Mutating a nanobody against a streptococcal DHHA1 domain-containing protein

The target is a DHHA1 domain-containing protein from Streptococcus: AMSGIDATFVVSKNTQGYVSISARSRSKINVQRIMENMGGGGHFNLSAAQIKDLTVAEVTRKLNQEIIDEVIKKEEVIVE

The starting nanobody, numbered sequentially rather than by an antibody scheme: EVQLVESGGGLVQAGGSLRLSCVASGITSSTLFQAWYRQPPGNERDWVATIVYSILIYADSVKGRFTVSRDNAKNTLYLQMNSLEPEDTATYYCWDDENEIWGQGTLVTVSS

Computed backbone of the complex, before any changes:
Amino acid sequence: AMSGIDATFVVSKNTQGYVSISARSRSKINVQRIMENMGGGGHFNLSAAQIKDLTVAEVTRKLNQEIIDEVIKKEEVIVE
Amino acid sequence: EVQLVESGGGLVQAGGSLRLSCVASGITSSTLFQAWYRQPPGNERDWVATIVYSILIYADSVKGRFTVSRDNAKNTLYLQMNSLEPEDTATYYCWDDENEIWGQGTLVTVSS
């Protein structure tokens, strides 16, 4: 396992033309909330989403923003 | 001026490995949102992988073969590429999201 990595996402385009995201978290990152904001769901440390009508690039951009929002929100709470 | 310079590209046989580096200069913030893209000859630039803080995001086509890491003390983003295939042939670019800049690219050629 890689030290210092809290979550991993994999983005793929499935055979039906949808973009799929799978997400795993080790402990600190709520991948469920991130995936719910992408239109999916799951559990705190194991979640997924499937998105139609967006490209991999568009999905990746949205996912990146959702990740940033989640991390910044958590970081602000910890610091304050 | 923020600048990104990729290096480490070259010619490698299928099944081989390469490590790419992207050195950032002029960075004045602590943003940790950077990415690797690649542009195969005659094709559009494709996303490969992203690092956001302690979170990794991979395209399915490279998962398990490519690994992204970052050395913050050196302002350097790495892409470790293993089990290379001819389909990985491309110019590889790094991207810094906060500054919205690209590097100049480094060519990787994988021969069969």

Every structure here is computed, and every effect on binding is judged from those models rather than measured.

The first variant is I57Y, in CDR2, where the binder's Ile57 rests against the target's Phe9, Leu63 and Ile67. Given this mutation, the binder is predicted to bind far worse. The complex can no longer be modelled reliably, so there are no new contacts to read. Probably tyrosine is too large or too polar for this hydrophobic spot between a target strand and helix. The starting design remains the current lead.

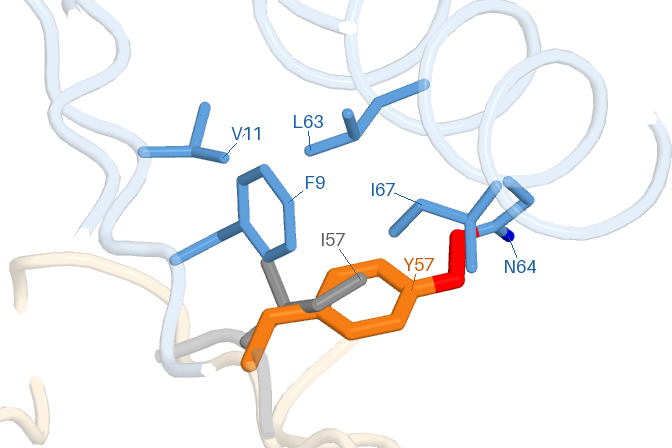
I57Y, with the old side chain in gray, the new one in orange, and target residues including Phe9, Leu63 and Ile67 in blue. These views use one predicted model apiece and draw its polar contacts as dashes; the text follows the consensus of the predictions, so the two can differ.

Next is I55L/Y58F, also in CDR2. Ile55 touches the target's Ala7, Phe9, Ile29 and Ile67, while Tyr58 lies against target Thr8 and forms backbone hydrogen bonds with Phe9 and Val11. Predicted affinity falls below that of the current lead. Both new residues keep the same partners, so the contacts do not explain the loss, and neither mutation can be singled out.

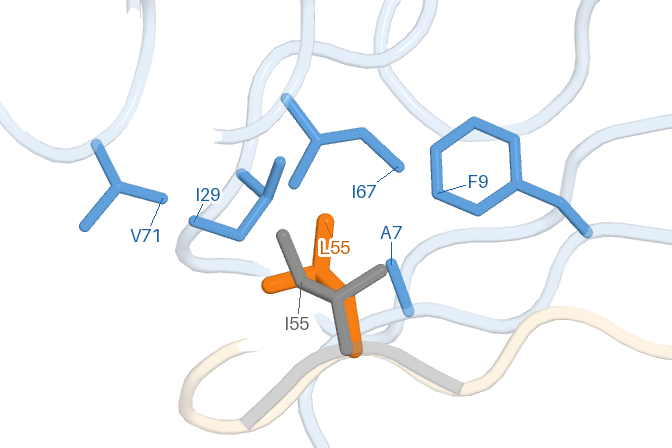
I55L among the target's Ala7, Phe9, Ile29 and Ile67.

Y53H replaces a CDR2 tyrosine that leans on Val71 in the target helix. With this mutation, the modelled association seems to hold, and the current lead stays. His53 touches target Ile72 instead, apparently trading one hydrophobic neighbor for a comparable one.

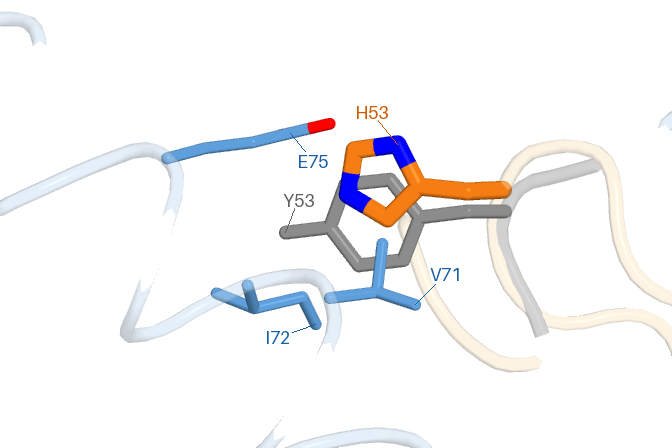
Y53H beside the target's Val71, Ile72 and Glu75.

S54Y/I55M changes Ser54, which hydrogen-bonds to target Asp6, both backbone to backbone and through a side chain, together with Ile55 in its hydrophobic cluster. The computed outcome is a less stable complex. No dependable binding geometry emerges, so the cause could be the bulky ring, the more flexible methionine, or both.

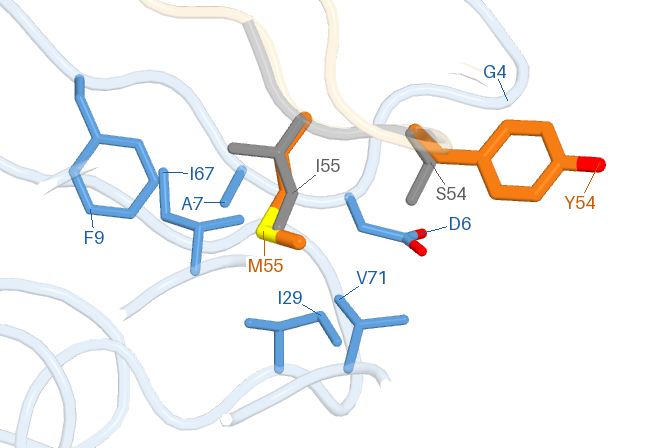
S54Y/I55M with the target's Asp6, Ala7, Phe9, Ile29 and Ile67.

I57L puts an isomer in place of the isoleucine that meets target Phe9, Leu63 and Ile67. When it is applied, binding is expected to persist unchanged, and the mutation is not kept. Leucine reaches the same residues. Set beside the tyrosine result, this suggests that size and aliphatic character matter more here than the position of the branch.

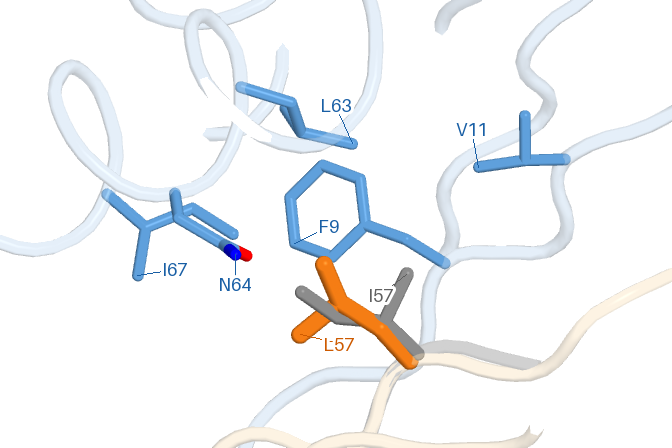
I57L facing the target's Phe9, Leu63 and Ile67.

Consider S54F, which changes only the serine bonded to target Asp6. It is predicted to hurt binding, and the binder's placement again becomes uncertain. Both variants with an aromatic residue at position 54 have now lost ground, so a rigid ring probably fits poorly beside this acidic loop residue.

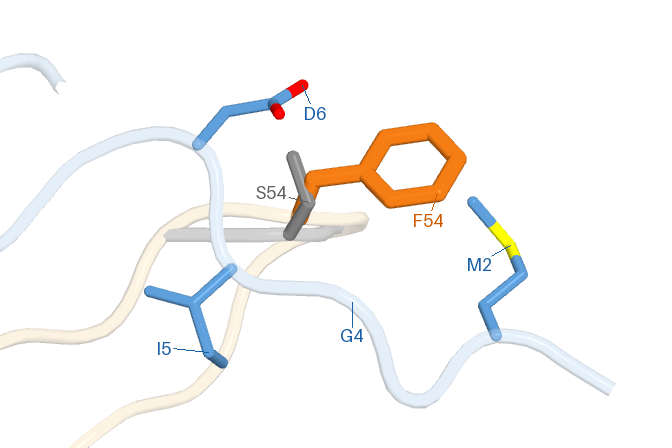
S54F near the target's Gly4, Ile5 and Asp6.

Y53R/S54R replaces the tyrosine on target Val71 and the serine on target Asp6. Given both arginines, the binder is predicted to bind better, and this variant becomes the current lead. Arg53 touches target Ile72 and forms a salt bridge with Glu75. Arg54 keeps the backbone bond to target Asp6, adds a salt bridge to it, and hydrogen-bonds to the backbone of Gly4. Charge complementarity is a plausible reason, though the gain belongs to the pair.

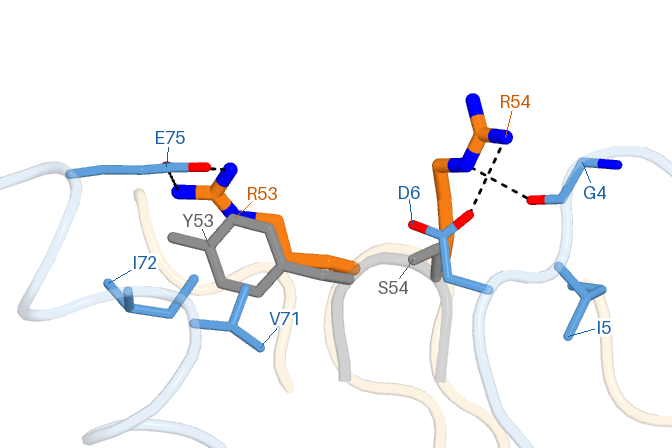
Y53R/S54R with the target's Gly4, Asp6, Ile72 and Glu75.

Y58I removes the ring lying on target Thr8, at a position whose backbone pairs with target Phe9 and Val11. Predicted affinity improves, and the mutation joins the current lead. Ile58 preserves the pairing and now touches target Val10, while the binder's Leu32 picks up a contact with target Ile72. A beta-branched residue favors extended backbone, which may help this stretch of CDR2 lie along the target strand.

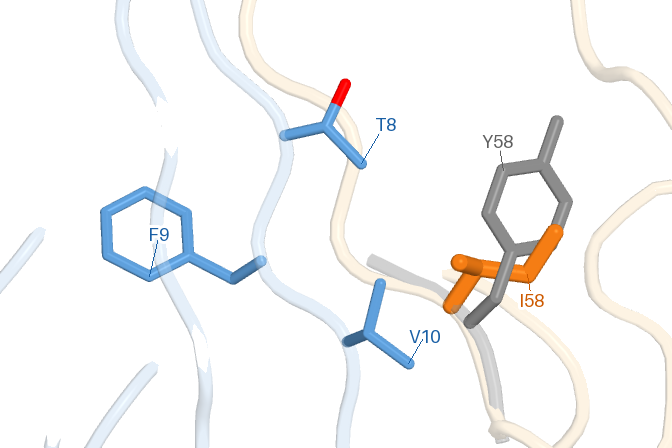
Y58I alongside the target's Thr8, Phe9 and Val10.

L32D/T50V alters that CDR1 leucine on target Ile72 and the CDR2 residue Thr50, which only grazes target Asn64. With these mutations, the modelled association seems to deteriorate. Asp32 has no consistent partner, and Val50 still just brushes Asn64, although the binder's framework Trp47 gains a hydrogen bond to target Thr60. A charge likely suits Ile72 poorly, but the valine may also contribute.

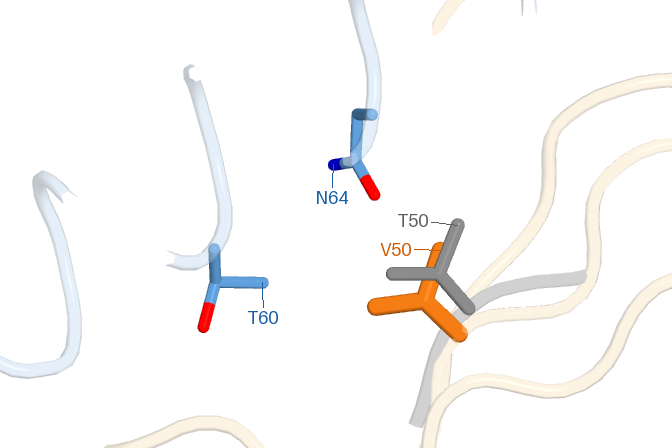
T50V near the target's Thr60 and Asn64.

R54S restores the original serine, removing the arginine that engages target Gly4 and Asp6. The computed outcome is a complex of about the same stability, so the current lead keeps Arg54. Serine gives up the salt bridge and the Gly4 contacts but hydrogen-bonds to Asp6 as before. That salt bridge thus appears dispensable, at least with Arg53 and Ile58 present.

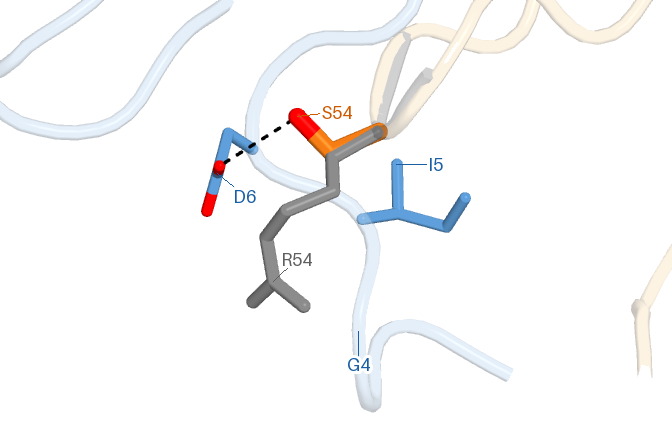
R54S beside the target's Gly4, Ile5 and Asp6.

R53Q takes the charge from the other arginine, which pairs with target Glu75. Once it is applied, predicted binding should stay much as it is, and Arg53 is retained. Gln53 lacks the salt bridge but lies against target Ile72. Either arginine can evidently be replaced singly, perhaps because water competes for these charges and a neutral polar residue serves nearly as well.

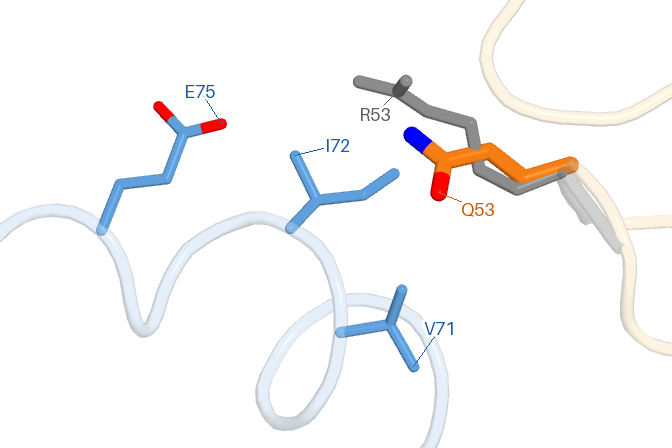
R53Q next to the target's Val71, Ile72 and Glu75.

Now take F33V in CDR1, where Phe33 contacts Asn64 and Ile68 on the target helix. It helps binding in the prediction and is carried into the current lead. Val33 keeps Ile68 and lets go of Asn64. Losing a contact does not itself explain a gain, but a compact side chain may sit more comfortably against the helix than a large ring beside a polar amide.

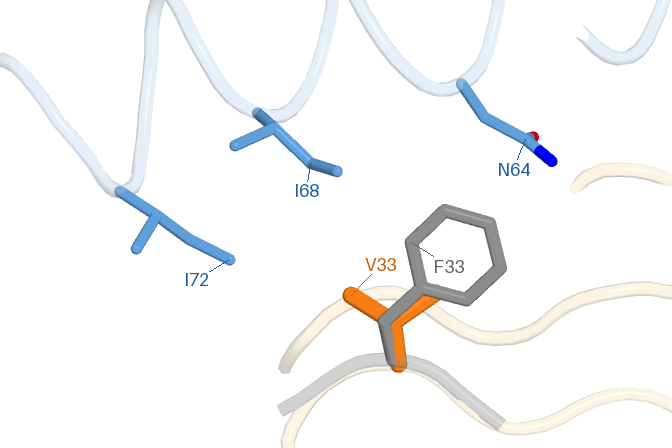
F33V facing the target's Asn64, Ile68 and Ile72.

L32K/T50V changes the leucine on target Ile72 and the threonine at the edge of target Asn64. Given this pair, the binder is expected to bind worse. Lys32 makes no lasting contact, and Val50 only skims target Thr60 and Asn64. Charges of both signs at position 32 now accompany a loss, consistent with a hydrophobic preference, but both variants include T50V, which could equally be responsible.

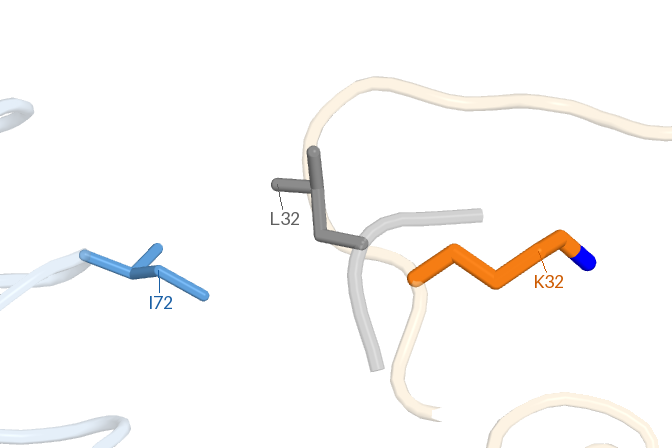
L32K near the target's Ile72.

I58V shortens the side chain touching target Val10, on the backbone paired with Phe9 and Val11. Predicted affinity is retained, and the current lead keeps Ile58. Valine preserves all those interactions, so a smaller beta-branched residue seems sufficient. The binder's Leu32 loses touch with target Ile72 at no evident cost, a reason not to overrate that contact.

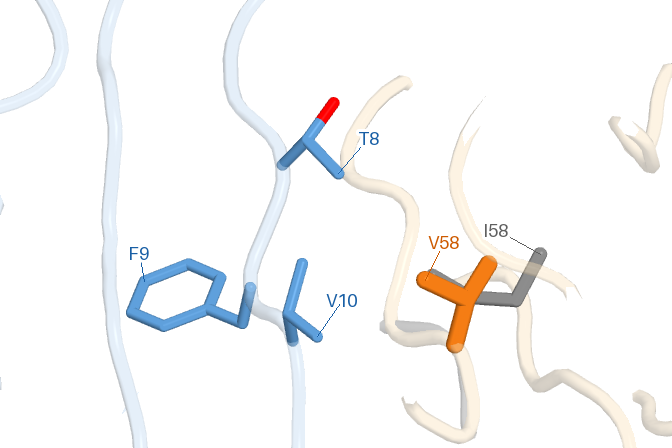
I58V along the target's Thr8, Phe9 and Val10.

R54N replaces the arginine that touches target Gly4 and forms a salt bridge with Asp6. With asparagine, the computed association seems to hold, without displacing the current lead. Asn54 keeps the Gly4 contact and the backbone hydrogen bond to Asp6. Serine, arginine and asparagine all share that bond, which may matter more than charge.

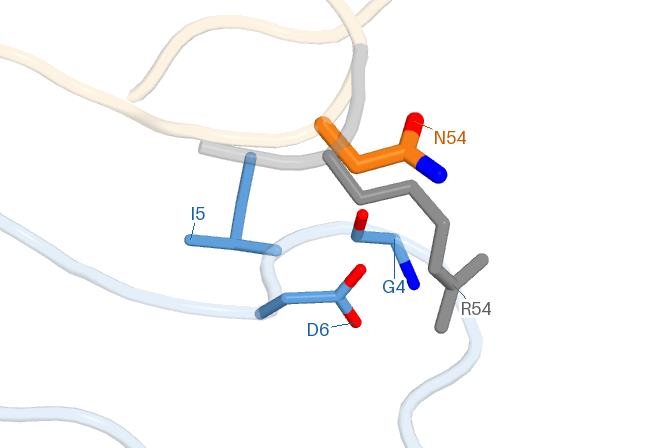
R54N by the target's Gly4, Ile5 and Asp6.

L32V/L56G trims both Leu32, on target Ile72, and the CDR2 residue Leu56, which contacts target Ile5 and Thr8 and pairs its backbone with Ala7 and Phe9. The predicted outcome is a destabilized complex. Val32 reaches target Ile68 as well as Ile72. Gly56 keeps only the backbone bonds, and the binder's Ile58 loses target Val10. Lost packing and a floppier strand make glycine the likelier culprit, though it is not tested alone.

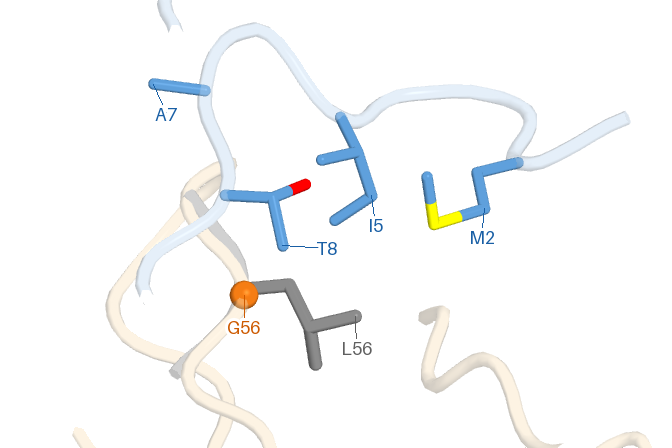
L56G with the target's Ile5, Ala7 and Thr8.

L32I moves the branch of the side chain resting on target Ile72. When it is applied, binding is expected to persist at about the same strength, and Leu32 stays. Ile32 touches the same residue, suggesting that either aliphatic shape serves here.

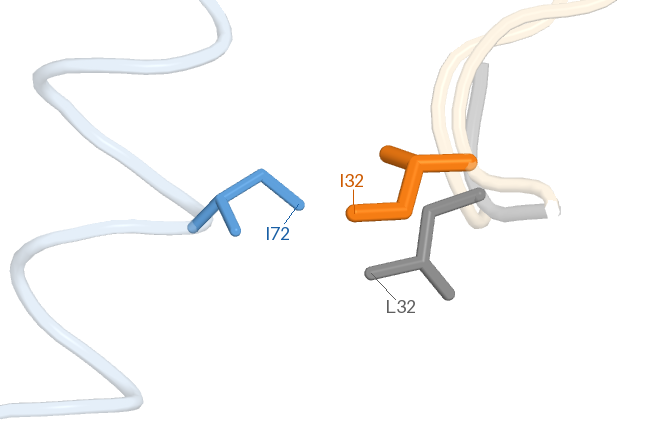
L32I beside the target's Ile72.

Consider V52Y/R53K in CDR2, where Val52 touches target Ile67 and Ile72, and Arg53 contacts target Ile72 and Glu75. It makes no real difference to predicted binding and is not adopted. Tyr52 shifts to target Ile68 and Val71, while Lys53 touches Val71 and keeps the Glu75 salt bridge. The binder's Leu32 and Leu56 lose target Ile72 and Thr8, respectively, so gains and losses may roughly cancel.

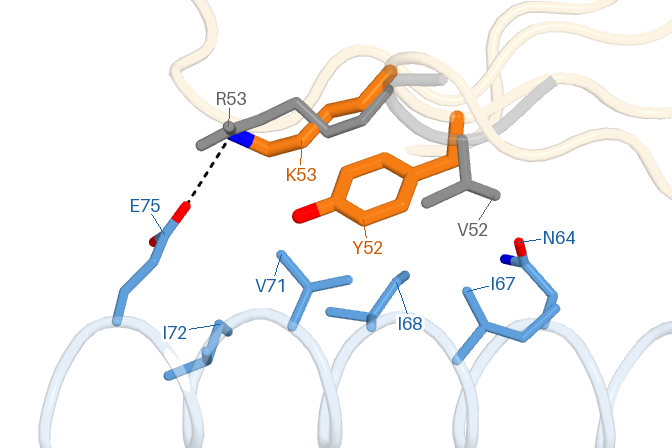
V52Y/R53K with the target's Ile67, Ile68, Val71, Ile72 and Glu75.

The best design overall carries F33V/Y53R/S54R/Y58I, has a confidently modelled interface, and is predicted to bind far better than the starting nanobody: EVQLVESGGGLVQAGGSLRLSCVASGITSSTLVQAWYRQPPGNERDWVATIVRRILIIADSVKGRFTVSRDNAKNTLYLQMNSLEPEDTATYYCWDDENEIWGQGTLVTVSS

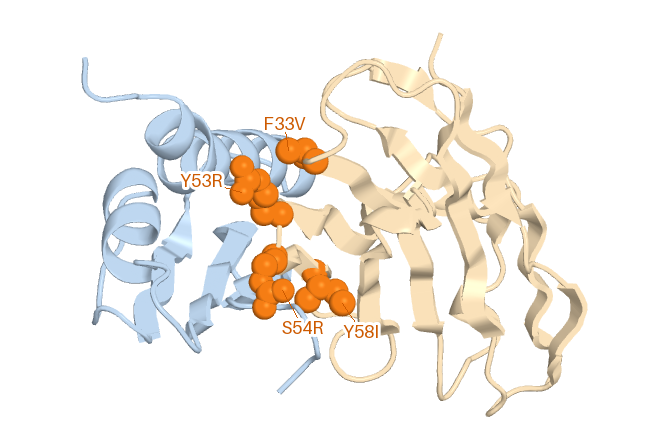
The whole final complex, with the target in pale blue, the binder in pale orange, and side chains that differ from the start as orange spheres.

The predictions favor a binder that lays residues 54, 56, 58 and 60 along the target from Asp6 to Val11, backbone to backbone, and fills the space between that stretch and the neighboring helix with aliphatic side chains. Binder positions 55 and 57 supply this core against target Phe9 and Ile67. Isoleucine is the best-supported choice at 55, and isoleucine or leucine suits 57. Leucine is worth keeping at 56, and 58 favors isoleucine or valine over tyrosine. The binder's framework residues Trp47, Asp60 and Lys63 also contact the target but are never varied.

Along the target helix, the models favor valine over phenylalanine at binder position 33 and accept leucine or isoleucine at 32. Positions 53 and 54 suit polar side chains near target Glu75 and Asp6, and two arginines do well, although neither salt bridge appears essential on its own. The predictions argue most directly against tyrosine at 57 and an aromatic ring at 54. They also caution against glycine at 56 and a charge at 32 combined with valine at 50, though that evidence comes only from paired mutations.